Mutations in a minibinder against ribosomal protein bS6

The site on small ribosomal subunit protein bS6 from Falsigemmobacter posed a mixed chemical problem. Its strands carried nonpolar side chains close to charged ones, so a binder had to cover greasy surface while leaving the charges with either water or a partner.

Target sequence: MPLYEHVLIARQDLSTAQAEGLIEHFTAVISDNGGKVVASEYWGVKTMAYKINKNRKGHYAFLRTDAPAAAVQEMERLARLHDDMMRVLSIKVEKHEDGPSVQMQKRDERGDRDGAPRGDRGDRGGFDRRERR

Starting minibinder, 74 residues: GEKEFEINVKGKTFFVKVEDDEILFTMPNGRKVYMFESEAEKDNFALLAEYIGGDEDVAEEFDEKVRKRLKELQ

Computed backbone of the complex, before any changes:
Amino acid sequence: MPLYEHVLIARQDLSTAQAEGLIEHFTAVISDNGGKVVASEYWGVKTMAYKINKNRKGHYAFLRTDAPAAAVQEMERLARLHDDMMRVLSIKVEKHEDGPSVQMQKRDERGDRDGAPRGDRGDRGGFDRRERR
Amino acid sequence: GEKEFEINVKGKTFFVKVEDDEILFTMPNGRKVYMFESEAEKDNFALLAEYIGGDEDVAEEFDEKVRKRLKELQ
């Protein structure tokens, strides 16, 4: 079974609950098409590095899947048609990492610090390097 | 046959190899990932460079160069 990682970006003005509902929706799409989502993560609202739509932010979600190519292609097709979805990236990988992604680990370790996009933090794994700090 | 090229952006080297209906990317850190050729949309290569390579500075230029080289290979 091929292995994939996916980054899903939904429009900023959704609630966290709505964004997490999209994760559930696309998990079901993978399952209905012969695949399995083996891990899913919600990364929160992040600034997009390429500044799609003029410095837009989005709800970032991450999936690790074991799925046939057809299931991934169907998920991408439906994501492109979905009014709340801005971007989907799918890559095939040779193996899945165990445990939470680096992006998720850094989110949990920091807690919900006020001023996360600023302050005098030195290194920011998983965050946009374009922040002034 | 197979088609391949390298891209250099801000001193970083990426290898690109087109295989059947997939594109293999070897990032500067050596990580190998595959993307469906049919799903190569605008800005997907930029997101790939940011997400997998951790190189936000190169994302837009990477996208432009990859698309130009793929077009030349058709």

At the start, the binder's fourth strand made a backbone hydrogen bond from Tyr34 to target Lys92, and its first helix laid Leu47 and Tyr51 against the target's strands. All structures were computed, and each mutation's effect was judged from a prediction of the interface, without any measurement. Every design was made from, and compared with, the best one so far, called the reference.

The first design had isoleucine in place of Leu48, leucine in place of Gly53 and glutamine in place of Glu60, and it ranked worse. Ile48 sat more closely against target Leu89 and Ile91, while the other new residues only grazed the target. Elsewhere, binder Glu39 lost its salt bridge to target Arg80, which may have outweighed the added packing.

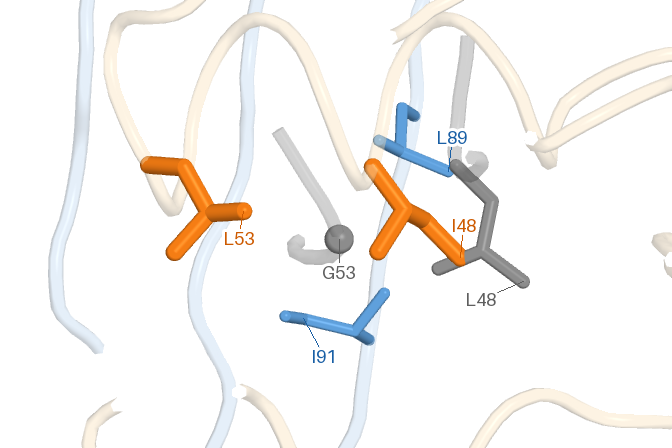
Isoleucine in place of Leu48 and leucine in place of Gly53, old side chains gray and new ones orange, with target Leu89 and Ile91 in blue. Each close-up shows one of several predicted models, with close polar atoms joined by dashes; the text counts only contacts that most of the models share.

With valine in place of Phe36, phenylalanine in place of Leu47 and tyrosine in place of Glu56, predicted affinity fell. Phe36 had rested on target Tyr4 and Ala69, whereas the smaller valine found no lasting partner. Phe47 reached target Val7, Ile52 and Tyr60, and Tyr56 merely brushed the surface. The lost packing at position 36 was a plausible cause, though it was not tested alone.

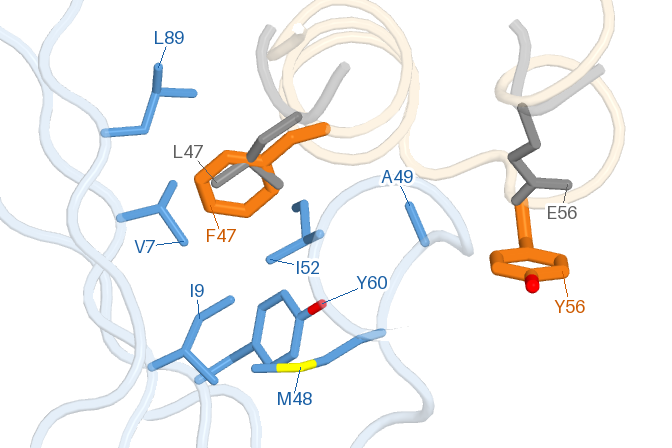
Phenylalanine in place of Leu47 and tyrosine in place of Glu56, with target residues including Val7, Ala49, Ile52 and Tyr60.

Tryptophan in place of Tyr34 was favored by the calculation and entered the reference. The backbone hydrogen bond and packing with target Lys92 persisted, and the larger ring also lay against target Glu94. Broader coverage of these side chains probably helped. Elsewhere, binder Glu56 gained a salt bridge to target Lys54, while binder Asn44 lost its hydrogen bond to target Arg87.

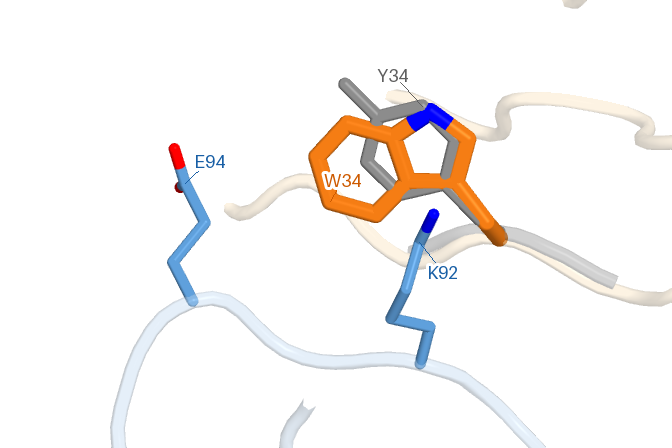
Tryptophan in place of Tyr34, with target Lys92 and Glu94.

A design with threonine in place of Glu39, tyrosine in place of Ala46 and phenylalanine in place of Asp63 came out behind in the prediction. In the binder's loop, threonine removed a negative charge near target Glu76, but gave up packing there and the salt bridge to target Arg80. Tyr46 met target Tyr50 as alanine had, and Phe63 held no contact, so apparently little offset those losses.

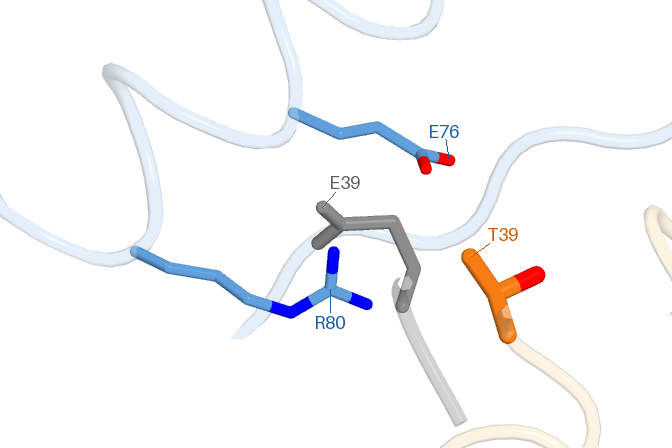
Threonine in place of Glu39, with target Glu76 and Arg80.

Arginine in place of Lys32, together with phenylalanine in place of Leu47, left the ranking about level. Arg32 added a salt bridge to target Glu94. Phe47 kept leucine's contacts with target Ile9 and Leu89 and extended to Val7, Ile52, Arg87 and Val88. The contacts did not explain why these additions brought no benefit, and neither mutation was kept.

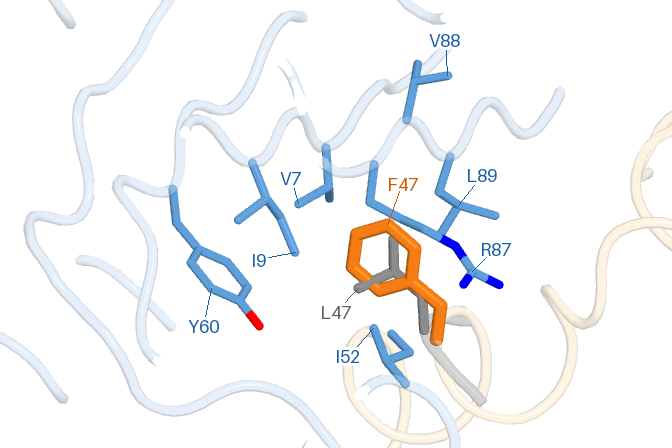
Phenylalanine in place of Leu47, with target residues including Val7, Ile9, Ile52, Arg87 and Leu89.

Isoleucine in place of Glu39, proline in place of Leu47 and aspartate in place of Glu50 were together strongly disfavored by the calculation. Ile39 still touched target Glu76 but could not pair with Arg80, and Pro47 no longer reached target Ile9. Asp50 preserved the hydrogen bond to target Tyr60 and added one to the backbone of target Ala49, making it the least obvious suspect.

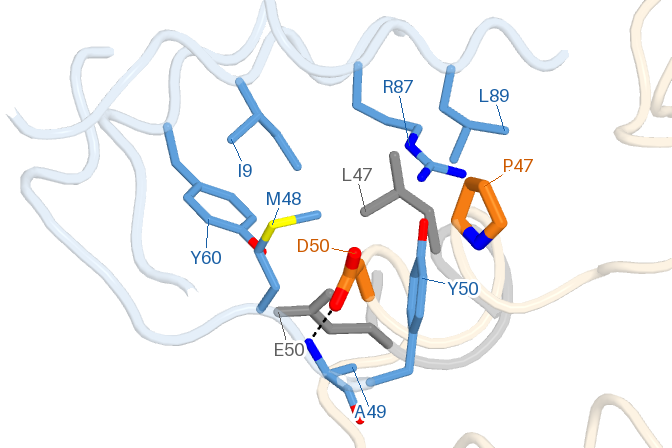
Aspartate in place of Glu50 and proline in place of Leu47, with target residues including Ile9, Ala49, Tyr60 and Leu89.

Proline in place of Leu47, on its own, ranked worse. Packing on target Ile9 and Leu89 gave way to contact with Arg87. Proline has little reach and lacks the amide hydrogen used in helical bonding, so it may have both uncovered the nonpolar patch and strained the first helix. The drop was smaller than in the preceding design, suggesting that the accompanying mutations there had added to the cost.

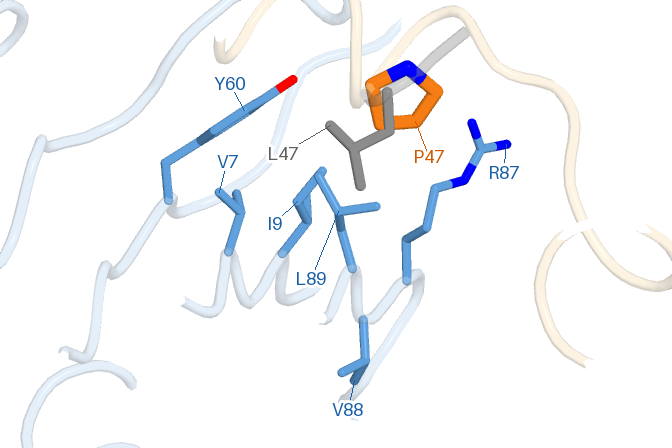
Proline in place of Leu47, with target residues including Ile9, Arg87 and Leu89.

With tyrosine in place of Arg31 and aspartate in place of Trp34, predicted affinity fell sharply. Tyr31 could not replace arginine's salt bridge to target Glu5. Asp34 retained the backbone hydrogen bond to target Lys92 but lost the packing on Glu94, whose charge would also make it a poor neighbor for an acid. Either change in this strand could have contributed.

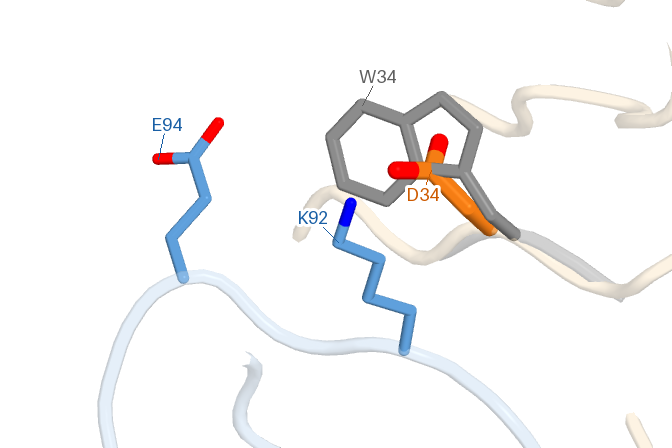
Aspartate in place of Trp34, with target Lys92 and Glu94.

The pairing of tryptophan in place of Glu22 with tyrosine in place of Phe36 was expected to hurt. In the third strand, Trp22 exchanged a salt bridge with target Lys92 for simple packing. Phe36 had nestled among target Tyr4, Ala69, Val72 and Gln73, but tyrosine held none of those contacts. Its hydroxyl may have fitted poorly there, although the two effects could not be separated.

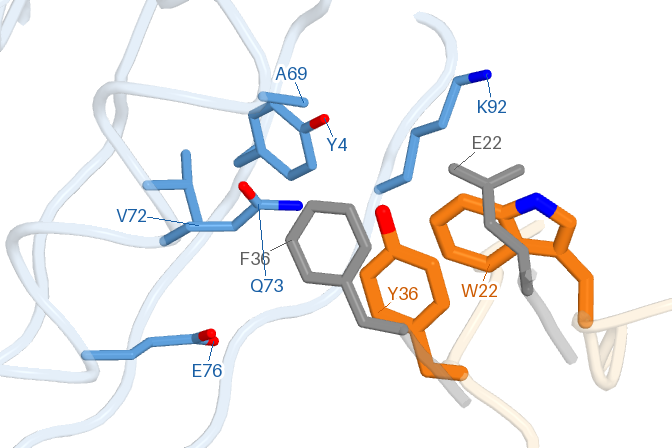
Tyrosine in place of Phe36 and tryptophan in place of Glu22, with target residues including Tyr4, Ala69, Val72 and Lys92.

Glutamate in place of Lys42 and methionine in place of Leu48 came out ahead in the prediction, and both joined Trp34 in the reference. Lys42 had lacked a steady partner, whereas Glu42 lay against target Ile52. Packing at position 48 moved from target Leu89 to Ile91. The binder also shifted as a whole, with its Met35 meeting target Ile91 and its Glu41 forming a salt bridge to target Arg80. The gain may have come from this resettling and could not be assigned to either mutation.

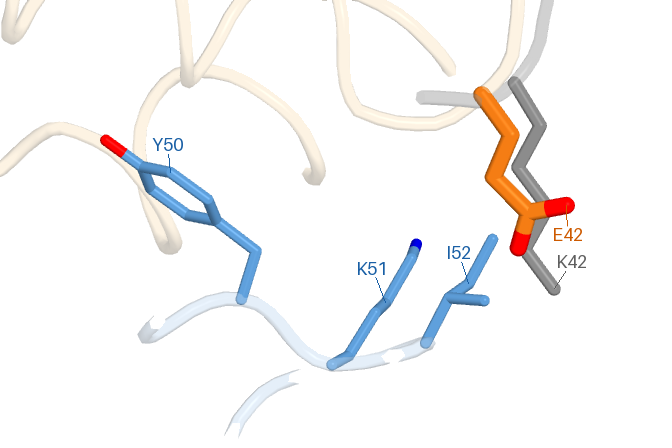
Glutamate in place of Lys42, with target Tyr50, Lys51 and Ile52.

A design carrying valine in place of Trp34, leucine in place of Met35 and glutamine in place of Glu42 ranked far worse. The new residues gave up packing on target Glu94, Ile91 and Ile52, respectively, and binder Glu22 lost its salt bridge to target Lys92. The backbone hydrogen bond at position 34 survived, suggesting that strand pairing needed support from the side chains.

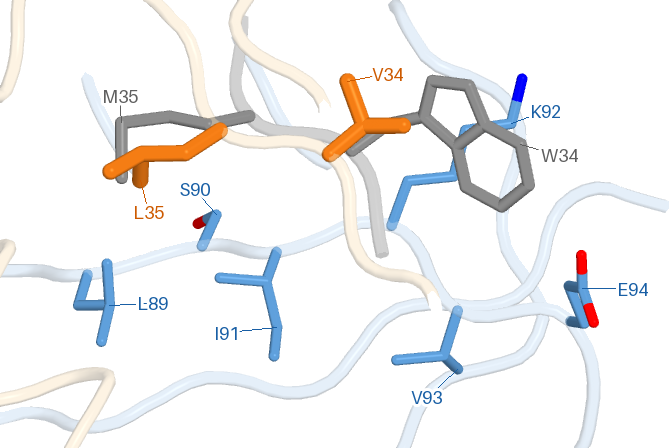
Valine in place of Trp34 and leucine in place of Met35, with the target stretch from Leu89 to Glu94.

Arginine in place of Lys32, this time alone, left predicted affinity essentially unchanged and was not carried forward. It again added a salt bridge to the existing packing on target Glu94. Charged groups must shed water to pair, which may have cancelled the benefit.

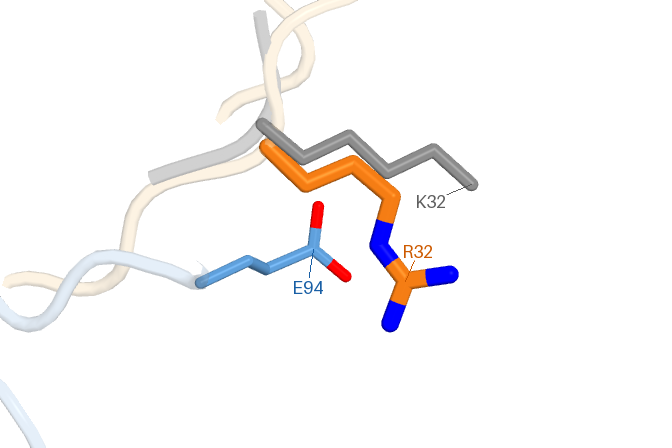
Arginine in place of Lys32, with target Glu94.

Histidine in place of Tyr51 ranked about the same, so the reference kept tyrosine. The smaller ring still lay against target Trp43 and Tyr60, and it formed a hydrogen bond with target Gln103 where tyrosine had packed. Although binder Glu41 lost its salt bridge to target Arg80, this helix position appeared to accept either ring.

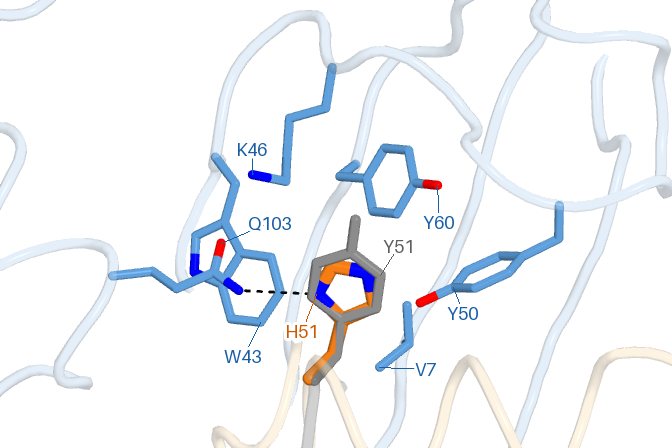
Histidine in place of Tyr51, with target residues including Trp43, Tyr60 and Gln103.

Lysine in place of Glu19, tyrosine in place of Trp34 and glutamine in place of Glu39 were jointly disfavored by the calculation. Loop position 19 stayed out of contact. Tyr34 kept the packing on target Lys92 and Glu94 and added a hydrogen bond to the latter, while Gln39 traded a hydrogen bond with the backbone of target Ser90 for one with Glu76. These contacts offered no clear explanation, but the result agreed with the earlier preference for tryptophan.

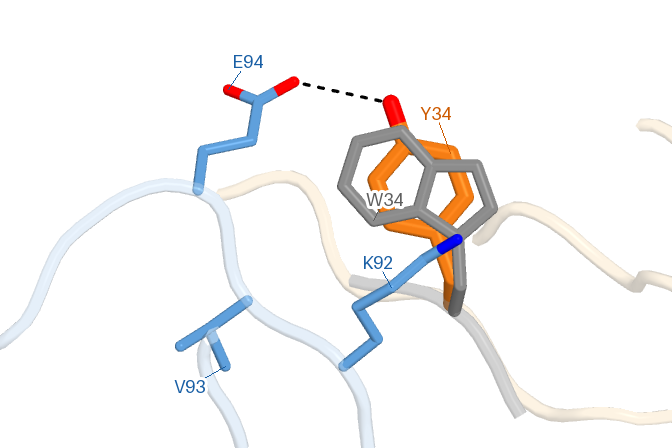
Tyrosine in place of Trp34, with target Lys92, Val93 and Glu94.

Methionine in place of Leu47, aspartate in place of Ala59 and serine in place of Glu60 came out behind in the prediction. Leu47 and Ala59 had both touched target Tyr50. Met47 kept target Arg87 but exchanged Tyr50 for Leu89, and Asp59, in the second helix, lost contact. Ser60 now met that tyrosine, perhaps a poor substitute for nonpolar cover. The salt bridge from binder Glu41 to target Arg80 also disappeared.

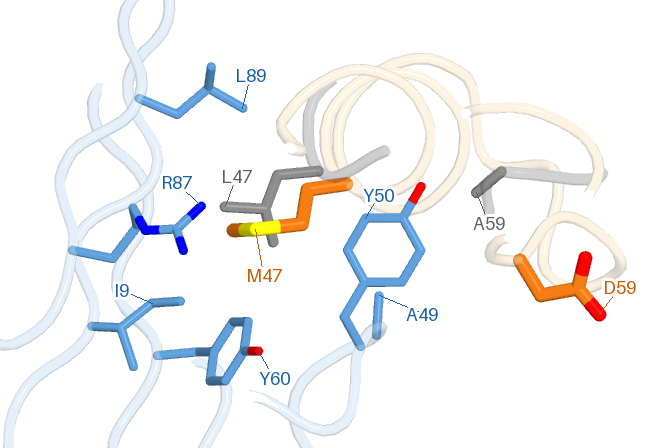
Methionine in place of Leu47 and aspartate in place of Ala59, with target residues including Tyr50, Arg87 and Leu89.

With leucine in place of Val33, leucine in place of Glu39 and proline in place of Glu56, predicted affinity rose, and all three were kept. Leu33 stayed on target Ile91, while Pro56 gave up a salt bridge to target Lys106. Leu39 lost a hydrogen bond to the backbone of target Ser90 but packed against that residue and Glu76 without charge repulsion. Removing the acid may have been easier now that binder Glu41 paired with target Arg80, though no design isolated this effect.

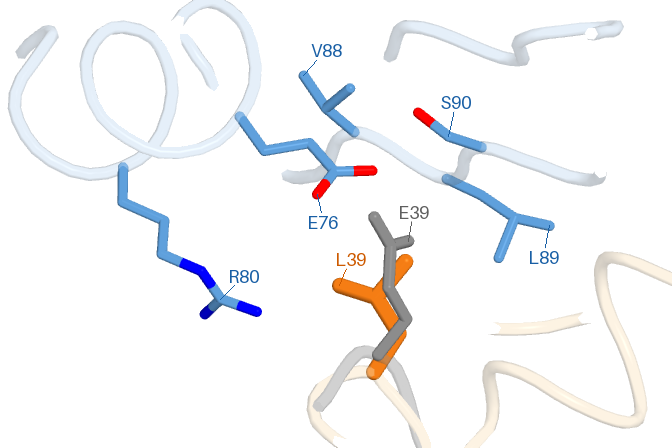
Leucine in place of Glu39, with target residues including Glu76, Arg80 and Ser90.

This design was the best overall, ranking far better than the start, with a confidently predicted interface. It had acquired Leu33, Trp34, Leu39, Glu42, Met48 and Pro56.

Final sequence: GEKEFEINVKGKTFFVKVEDDEILFTMPNGRKLWMFESLAEEDNFALMAEYIGGDPDVAEEFDEKVRKRLKELQ

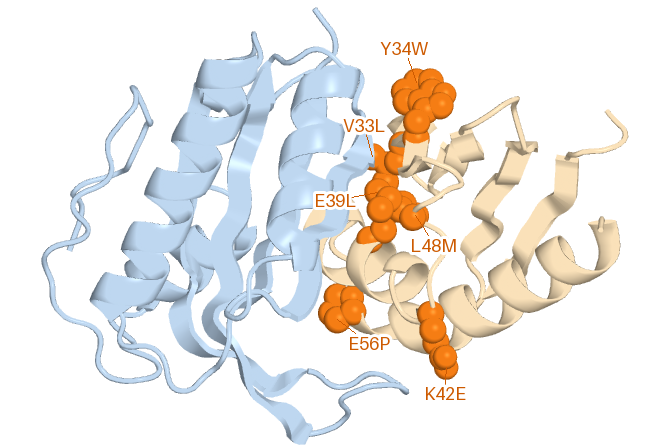
The whole final complex, with the target pale blue, the binder pale orange and side chains that differ from the start as orange spheres.

Overall, the predictions favored a binder strand paired with target Lys92 and bearing tryptophan at position 34, the only gain traced to a single mutation. Around it, the best design placed Phe36 against target Tyr4 and Ala69, and nonpolar residues at 33, 35 and 48 over target Ile91. Binder Glu22 and Arg31 complemented target Lys92 and Glu5. In the first helix, leucine or apparently phenylalanine suited position 47, and tyrosine or histidine suited 51. The favored loop combined Leu39 beside target Glu76 with glutamates at 41 and 42.

The predictions argued directly against proline at 47. Less certainly, because these mutations came in groups, they disfavored small residues at 34, valine or tyrosine at 36, and loss of the charges at 22 and 31.